# A nanobody against molybdopterin synthase subunit MoaD

The target was molybdopterin synthase subunit MoaD from Methanothrix.

Target sequence: MRVVVRSFARFREVVGEEAAFDLPEGSTLADLLEEVASAHPGLERVLSELEGAGGIGVTVLLNRRGADPSDLRRTVLEEGDEVAILPPFSGG

Starting nanobody, numbered sequentially rather than by an antibody scheme: EVQLVESGGGLVQAGGSLRLSCVASGITGSLEVVAWYRQPPGNERDWVATIFDDVELYADSVKGRFTVSRDNAKNTLYLQMNSLEPEDTATYYCWDGDREIWGQGTLVTVSS

The predicted pose of the binder on its target:
């Protein structure tokens, strides 16, 4: 199945504005993020830096709706899903 | 140097409305990920709303009452605040997520 990842802010420089990923059927949002990190090694460093500032270093949307970080392993993707990667909005 | 300048704050009675503006100056690109935050007196800064592309995100406490929008031609971010409550009293800041800069803030006071 094919999904599209859109990246913003610091993530755009690492992943690119838009990238398509081919995943096995039944893949989760967590599986996708692992594939993105594998394809773009700089992403792990950006996430680590943002996590070091407290909390989760990214906001993830699935089809324009926020994904709960605790549900990434349970969120199953479907053909044509759009995943957005943005800076975190909590705390500030 | 890029600067964000908020305006439109003031004193309003509960149930009233205000519209905040945030104008970006010195920008050489577009505003892509932009947000409103607020800091109640004596408290931490809280996220209010974010806009990117045609997607609007809101904190639960303001859903249905606040609307974020932007005018890219003017590099301006707006926050329409309706049905204001005393708990909405805060200094409101705009934030440019692409450049990670803050405005200086505009004070909103909601009296009961």
């Amino acid at each position: 199945m094919r999904v599209v990842v859109r990246s913003f802010a610091r993530f755009r420089e690492v992943v690119g504005e838009e990238a398509a990923f081919d995943l096995p059927e039944g893949s989760t949002l967590a599986d996708l993020l692992e594939e993105v990190a594998s394809a773009h090694p700089g992403l792990e460093r950006v996430l680590s830096e943002l996590e070091g500032a407290g909390g989760i270093g990214v906001t993830v949307l699935l089809n324009r709706r926020g994904a709960d970080p605790s549900d990434l392993r349970r969120t199953v993707l479907e053909e044509g899903d759009e995943v957005a990667i943005l800076p975190p909005f909590s705390g500030g | 140097e890029v600067q964000l300048v908020e305006s439109g704050g003031g004193l309003v009675q509960a149930g009233g409305s205000l519209r905040l503006s945030c104008v970006a100056s010195g920008i050489t690109g577009s505003l892509e990920v932009v947000a409103w935050y607020r800091q109640p007196p004596g408290n931490e800064r809280d996220w209010v709303a974010t806009i990117f592309d045609d997607v609007e995100l809101y904190a639960d406490s303001v859903k249905g009452r606040f609307t974020v929008s932007r005018d890219n031609a003017k590099n301006t971010l707006y926050l329409q605040m309706n049905s204001l409550e005393p708990e909405d009293t805060a200094t409101y800041y705009c934030w440019d997520g692409d450049r990670e800069i803050w405005g200086q803030g505009t004070l909103v006071t909601v009296s009961s």

All structures and effects described here were computed, and none has been checked by experiment.

## CDR2 and the target's hydrophobic face

The first substitution, F52V, replaced a CDR2 phenylalanine that lay against target F8, L61 and L86. Computed binding went up, and the variant became the incumbent, the design to beat. Valine still reached F8 and L86 but not L61, while binder V33 lost touch with L86. Since contacts were only lost, the smaller side chain may simply have fitted more comfortably.

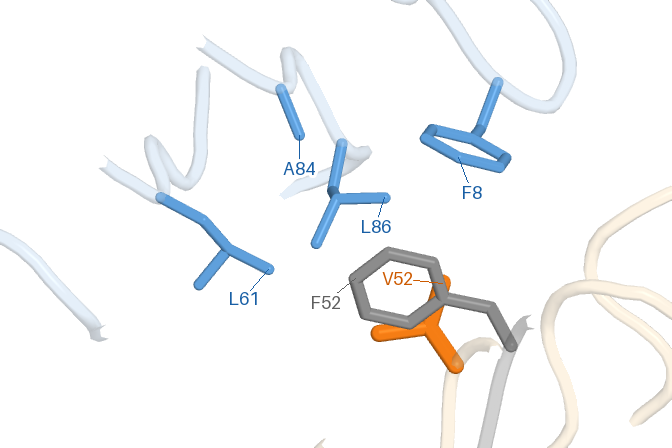
F52V beside target F8, L61 and L86, with the old side chain in gray, the new one in orange and target residues in blue. The close-ups each come from a single predicted structure, whose polar contacts are dashed; the text counts only contacts that most of the models share.

T50Y and V52L were then combined, changing a threonine that touched target F89 and the valine against F8 and L86. The calculation strongly disfavored the pair, and no reliable binding arrangement emerged. Both side chains had grown, so crowding was plausible, though neither could be blamed individually.

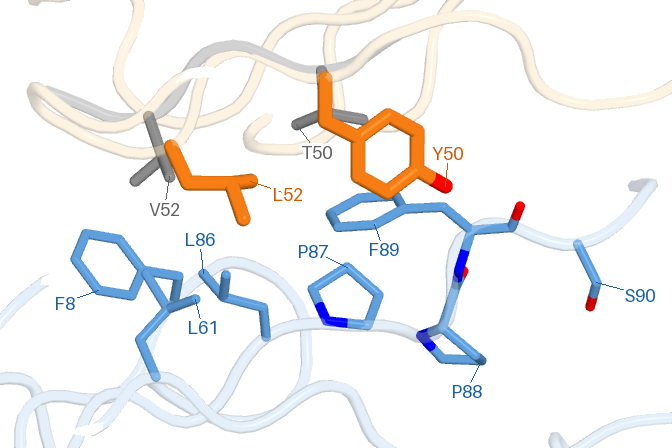
T50Y and V52L laid onto the earlier design's pose, near target F8, L61, L86 and F89.

E56G removed a CDR2 glutamate that had no lasting contact with the target. Computed binding stayed about level. Glycine made no steady contact either, and the incumbent kept E56.

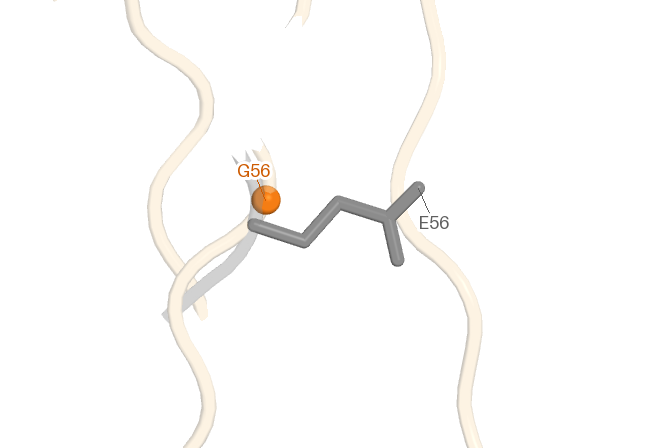
E56G, with no target residue close enough to be drawn.

## Around target L61, R64 and F89

The next variant joined V55I in CDR2 with G97F in CDR3. Binder V55 had rested against target R64, and G97 had only grazed target A9. The modelled interaction got stronger, and both substitutions were carried forward.

Isoleucine reached target L61 as well as R64, and the new ring lay against target P87 and F89, which binder W95 ceased to touch. Binder V33 regained L86 and gave up F89. Each substitution plausibly buried more nonpolar surface, but their shares of the gain could not be separated.

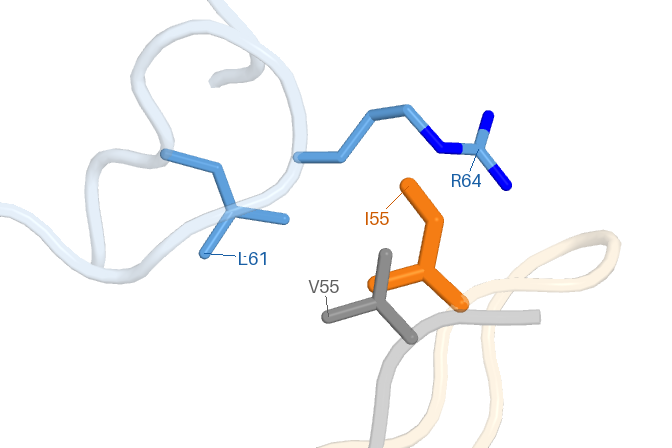
V55I beside target L61 and R64.

I55E put an acid in place of the isoleucine spanning target L61 and R64. This variant was a poorer predicted binder. Glutamate lay along R64 without forming a salt bridge and lost L61, although binder D98 gained a hydrogen bond to the backbone of target A9. Nonpolar contact appeared to be worth more here than a charge opposite to the arginine's.

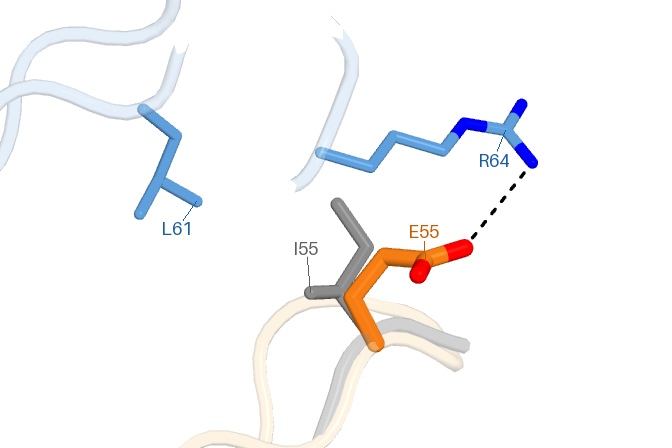
I55E beside target L61 and R64.

V33I in CDR1 was paired with T50R. The valine had contacted target F8 and L86, and the threonine target F89. Computed binding fell sharply, and the model could not place the nanobody with confidence. A long, charged arginine would be hard to accommodate beside a phenyl ring, but this variant alone could not assign the cause.

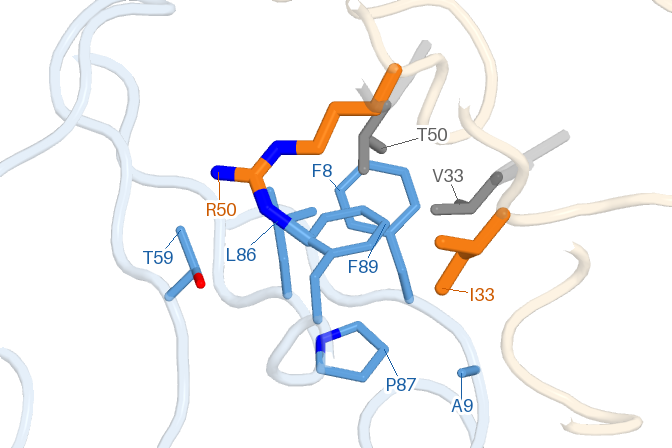
V33I and T50R near target F8, L86, P87 and F89.

Another pair, T50W and D98K, altered that same threonine and a CDR3 aspartate that formed a salt bridge with target R12. Together they were predicted to impair binding severely, again leaving no dependable structure of the complex. Tryptophan may have crowded F89, and lysine may have been repelled by R12. Every variant so far with a large residue at binder position 50 had fared badly, though always with a second substitution present.

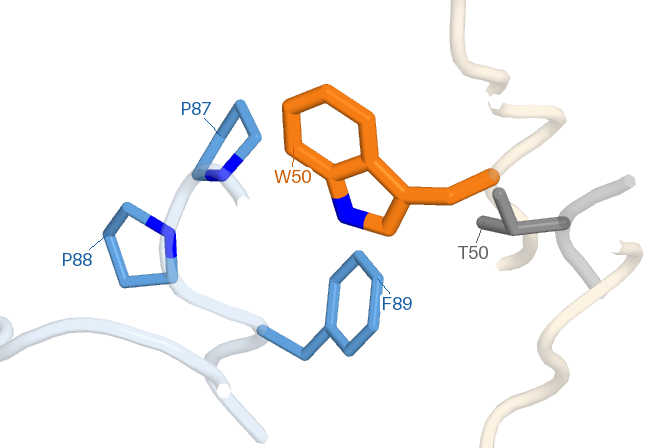
T50W near target P87, P88 and F89.

L57D exchanged a CDR2 leucine that touched both target L61 and F89 for aspartate. The modelled interaction weakened, so leucine stayed. The short, charged side chain scarcely reached either partner, and was probably a poor cover for two hydrophobic residues.

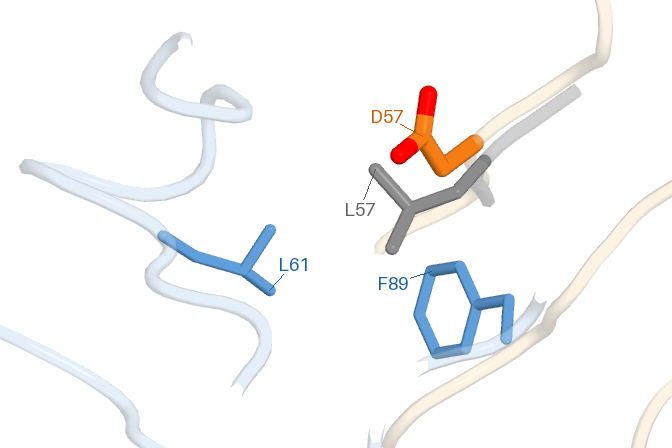
L57D beside target L61 and F89.

## CDR2 and the target's R6 and R64

E56G was tried again, now on an incumbent carrying I55 and F97, in which the glutamate still had no steady target contact. Computed binding went up by a large margin, and the substitution was retained. Glycine also lacked any steady contact, so the contacts did not explain the result. Its backbone freedom may have helped the loop seat the neighboring I55 and L57. Whatever the cause, the same substitution had behaved differently in two backgrounds.

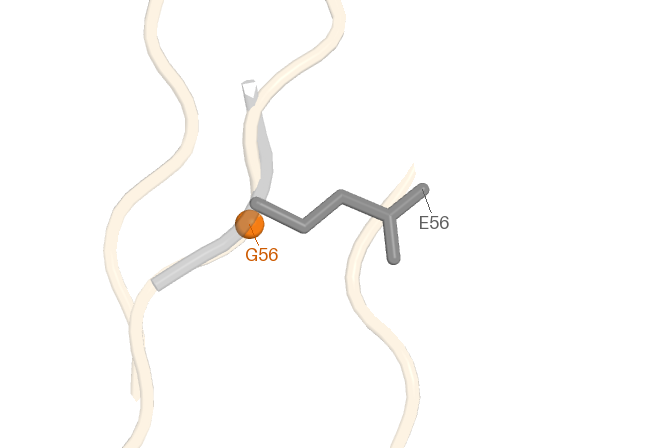
E56G in the later background, with no target residue near enough to be shown.

D53T and L57F changed an aspartate salt-bridged to target R6 and the leucine against target L61 and F89. The calculation disfavored this variant. Threonine touched target F8 but gave up the bridge, while phenylalanine kept the leucine's partners. Elsewhere, binder Y37 lost its packing against F89, and binder D98 hydrogen-bonded to the backbone of target A9. The missing charge pair, the bulkier ring or both could have been responsible.

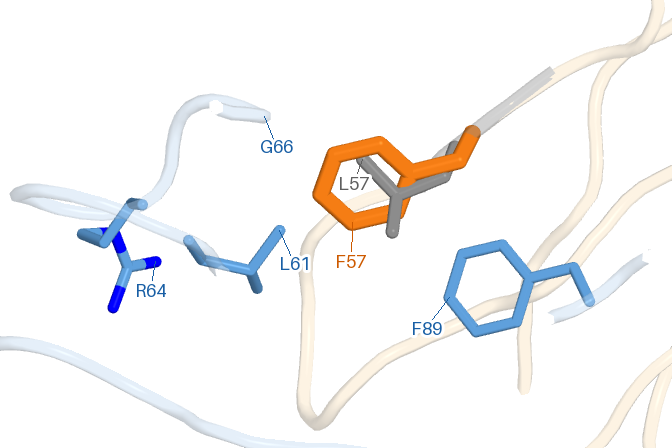
L57F near target L61, R64 and F89.

D54E came together with L57Y. Binder D54 had formed a salt bridge with target R64, and L57 had covered target L61 and F89. Predicted binding declined. Tyrosine kept both contacts, reached R64 and hydrogen-bonded to its backbone, but the longer glutamate held no steady contact at all. The lost bridge may have outweighed those additions, or the ring may itself have disturbed the pairing with R64.

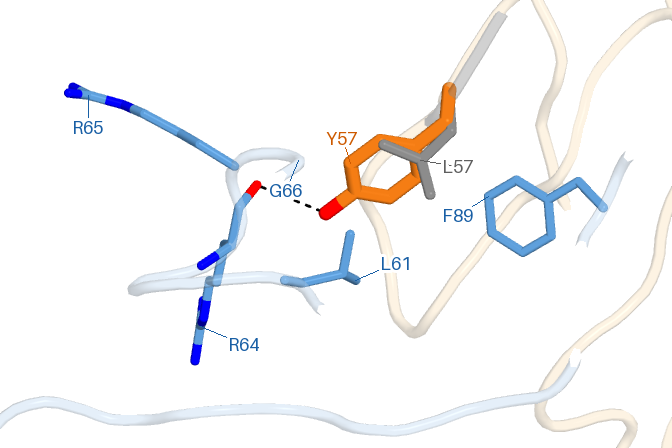
L57Y near target L61, R64 and F89.

## CDR1 and CDR3 near target R12, P87 and F89

E32M replaced a CDR1 glutamate that paired with target R12 but also sat close to the like-charged target E17. The calculation showed no clear preference, and E32 remained. Methionine only brushed target F8 and R12. Losing an attraction and a repulsion together may have left the balance unchanged.

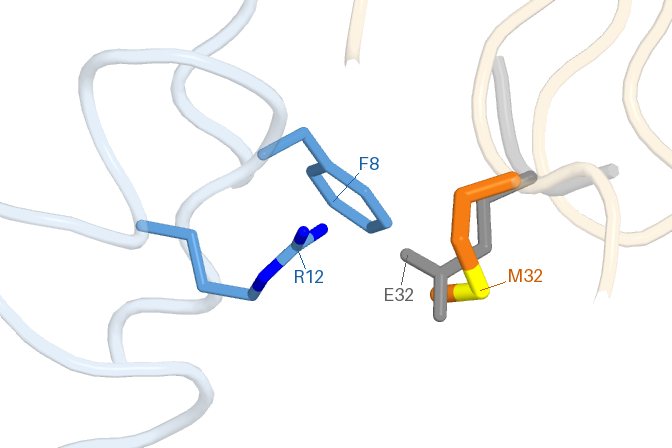
E32M beside target F8 and R12.

F97N substituted a small amide for the CDR3 ring that lay against target P87 and F89. The result was a much poorer predicted binder. Asparagine retained only P87. Binder Y37 lost both its packing against F89 and its hydrogen bond to that residue's backbone, and binder V33 lost target L86. A new backbone hydrogen bond between binder R45 and target G92 did not make up the difference. The ring had apparently helped hold F89 against the nanobody's framework.

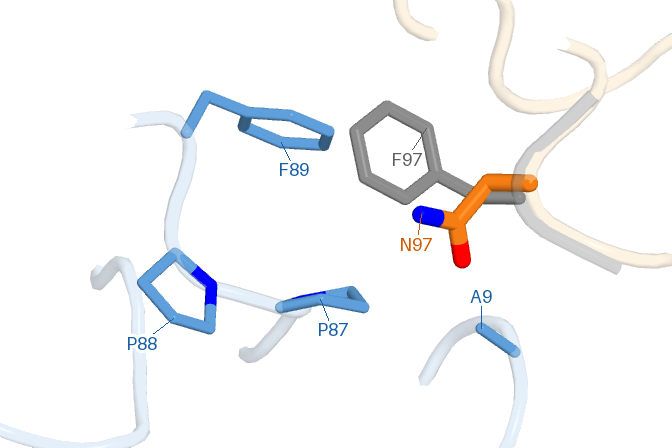
F97N near target A9, P87 and F89.

F97M offered the same two target residues, P87 and F89, a flexible hydrophobic chain instead. Computed binding dropped steeply. Methionine touched both and added target A9, whose backbone also hydrogen-bonded to binder D98, while binder V52 shifted from target L86 to L61. Yet binder Y37 once more lost both its interactions with F89. That shared loss suggested that position 97 needed the flat, rigid shape of a ring as well as hydrophobicity.

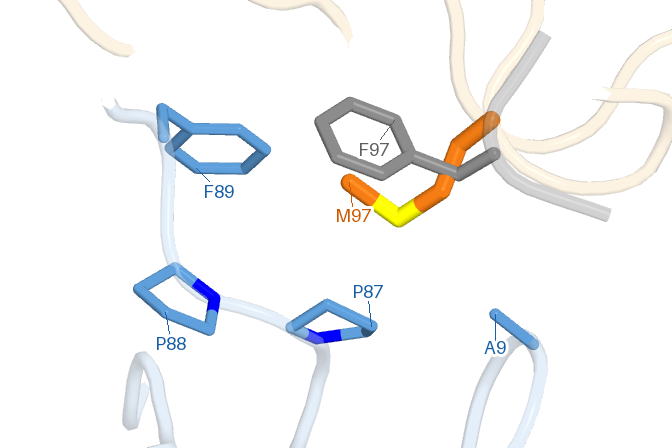
F97M near target A9, P87 and F89.

## Side chains around target F8 and F89

T50A shortened the binder threonine next to target F89. The substitution was predicted to impair binding. Alanine still touched F89, and binder D53 gained contact with target F8, but binder V33 lost target L86. The smaller residue may have left the site less well filled.

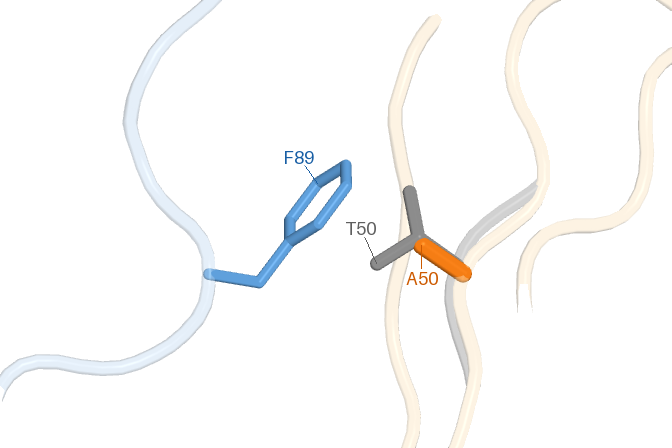
T50A beside target F89.

D53E and I55Y enlarged the aspartate paired with target R6 and the isoleucine against target L61 and R64. The modelled interaction got weaker. Glutamate preserved the salt bridge and added contact with target F8, and tyrosine kept both of the isoleucine's partners. The contacts thus gave no clear reason for the decline, and neither substitution could be singled out.

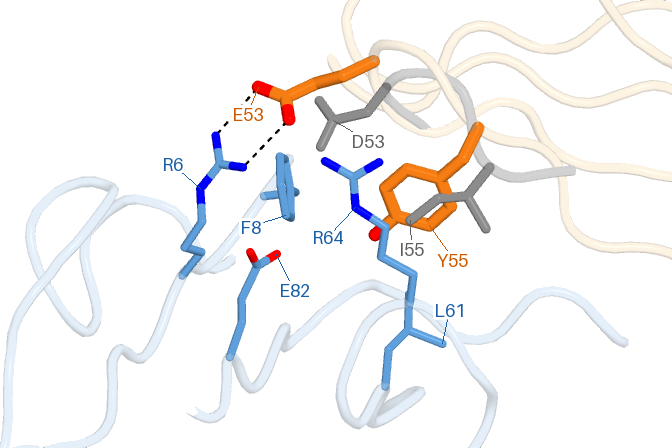
D53E and I55Y near target R6, F8, L61 and R64.

T50V was combined with D98E, changing the threonine beside target F89 and the aspartate bridged to target R12. Computed binding went down. Valine still met F89, and glutamate kept the bridge while touching target A9 and hydrogen-bonding to its backbone. Binder D53 reached target F8, but binder V33 and V52 both lost target L86. Either substitution might have shifted the nanobody enough to loosen that hydrophobic patch.

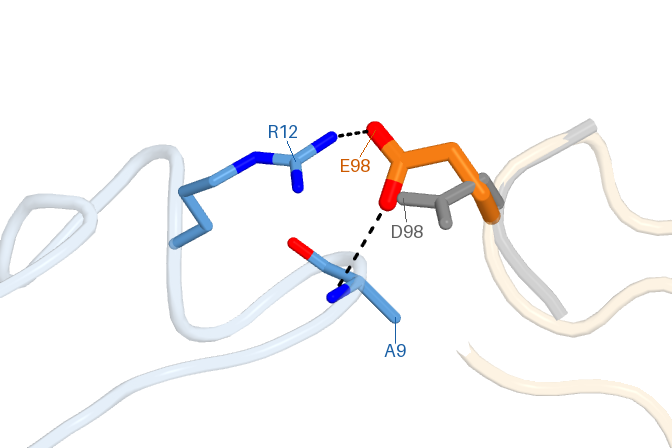
D98E beside target A9 and R12.

V33I was tried alone, extending the CDR1 valine that contacted target F8 and L86. Predicted binding was essentially unchanged, and valine stayed. Isoleucine kept both partners and also reached target P87, to no evident benefit. This tolerance pointed to T50R as the likelier culprit in the earlier pairing, although the background had since changed.

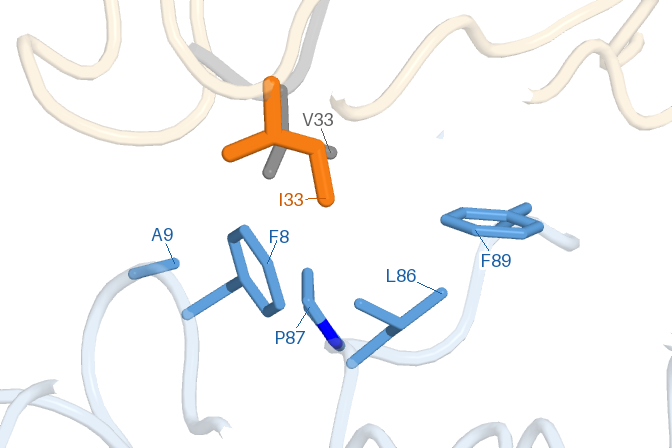
V33I near target F8, L86, P87 and F89.

## What the target asks of a binder

The best design carried F52V, V55I, E56G and G97F. It was a far better predicted binder than the starting nanobody, and its interface was modelled with confidence.

Final sequence: EVQLVESGGGLVQAGGSLRLSCVASGITGSLEVVAWYRQPPGNERDWVATIVDDIGLYADSVKGRFTVSRDNAKNTLYLQMNSLEPEDTATYYCWDFDREIWGQGTLVTVSS

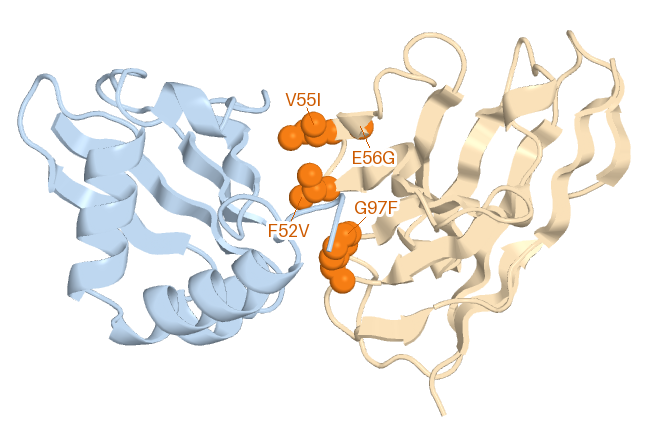
The final complex, with the target in pale blue, the binder in pale orange and side chains that differ from the start as orange spheres.

The predictions favored a closely fitted nonpolar center. Target F89 was surrounded by binder Y37, W47, T50, L57 and F97, with Y37 also hydrogen-bonding to its backbone. Phenylalanine at binder position 97 was far better than methionine or asparagine, and threonine was the best residue tried at 50. Target F8 and L86 suited compact branched residues, valine at binder position 52 and valine or isoleucine at 33. Target L61 suited the aliphatic I55 and L57, with glycine favored between them in this background.

Around that center, the favored design paired binder D53 with target R6, D54 with R64, and D98 and E32 with R12. E32 was replaceable, whereas the three aspartates were changed only alongside other substitutions, so their individual worth remained uncertain. The calculations argued against acids at binder positions 55 and 57, against giving up the ring at 97 and, less directly, against bulky residues at 50. Extra contacts alone did not raise computed binding, least of all when the hold on target F89 or L86 loosened.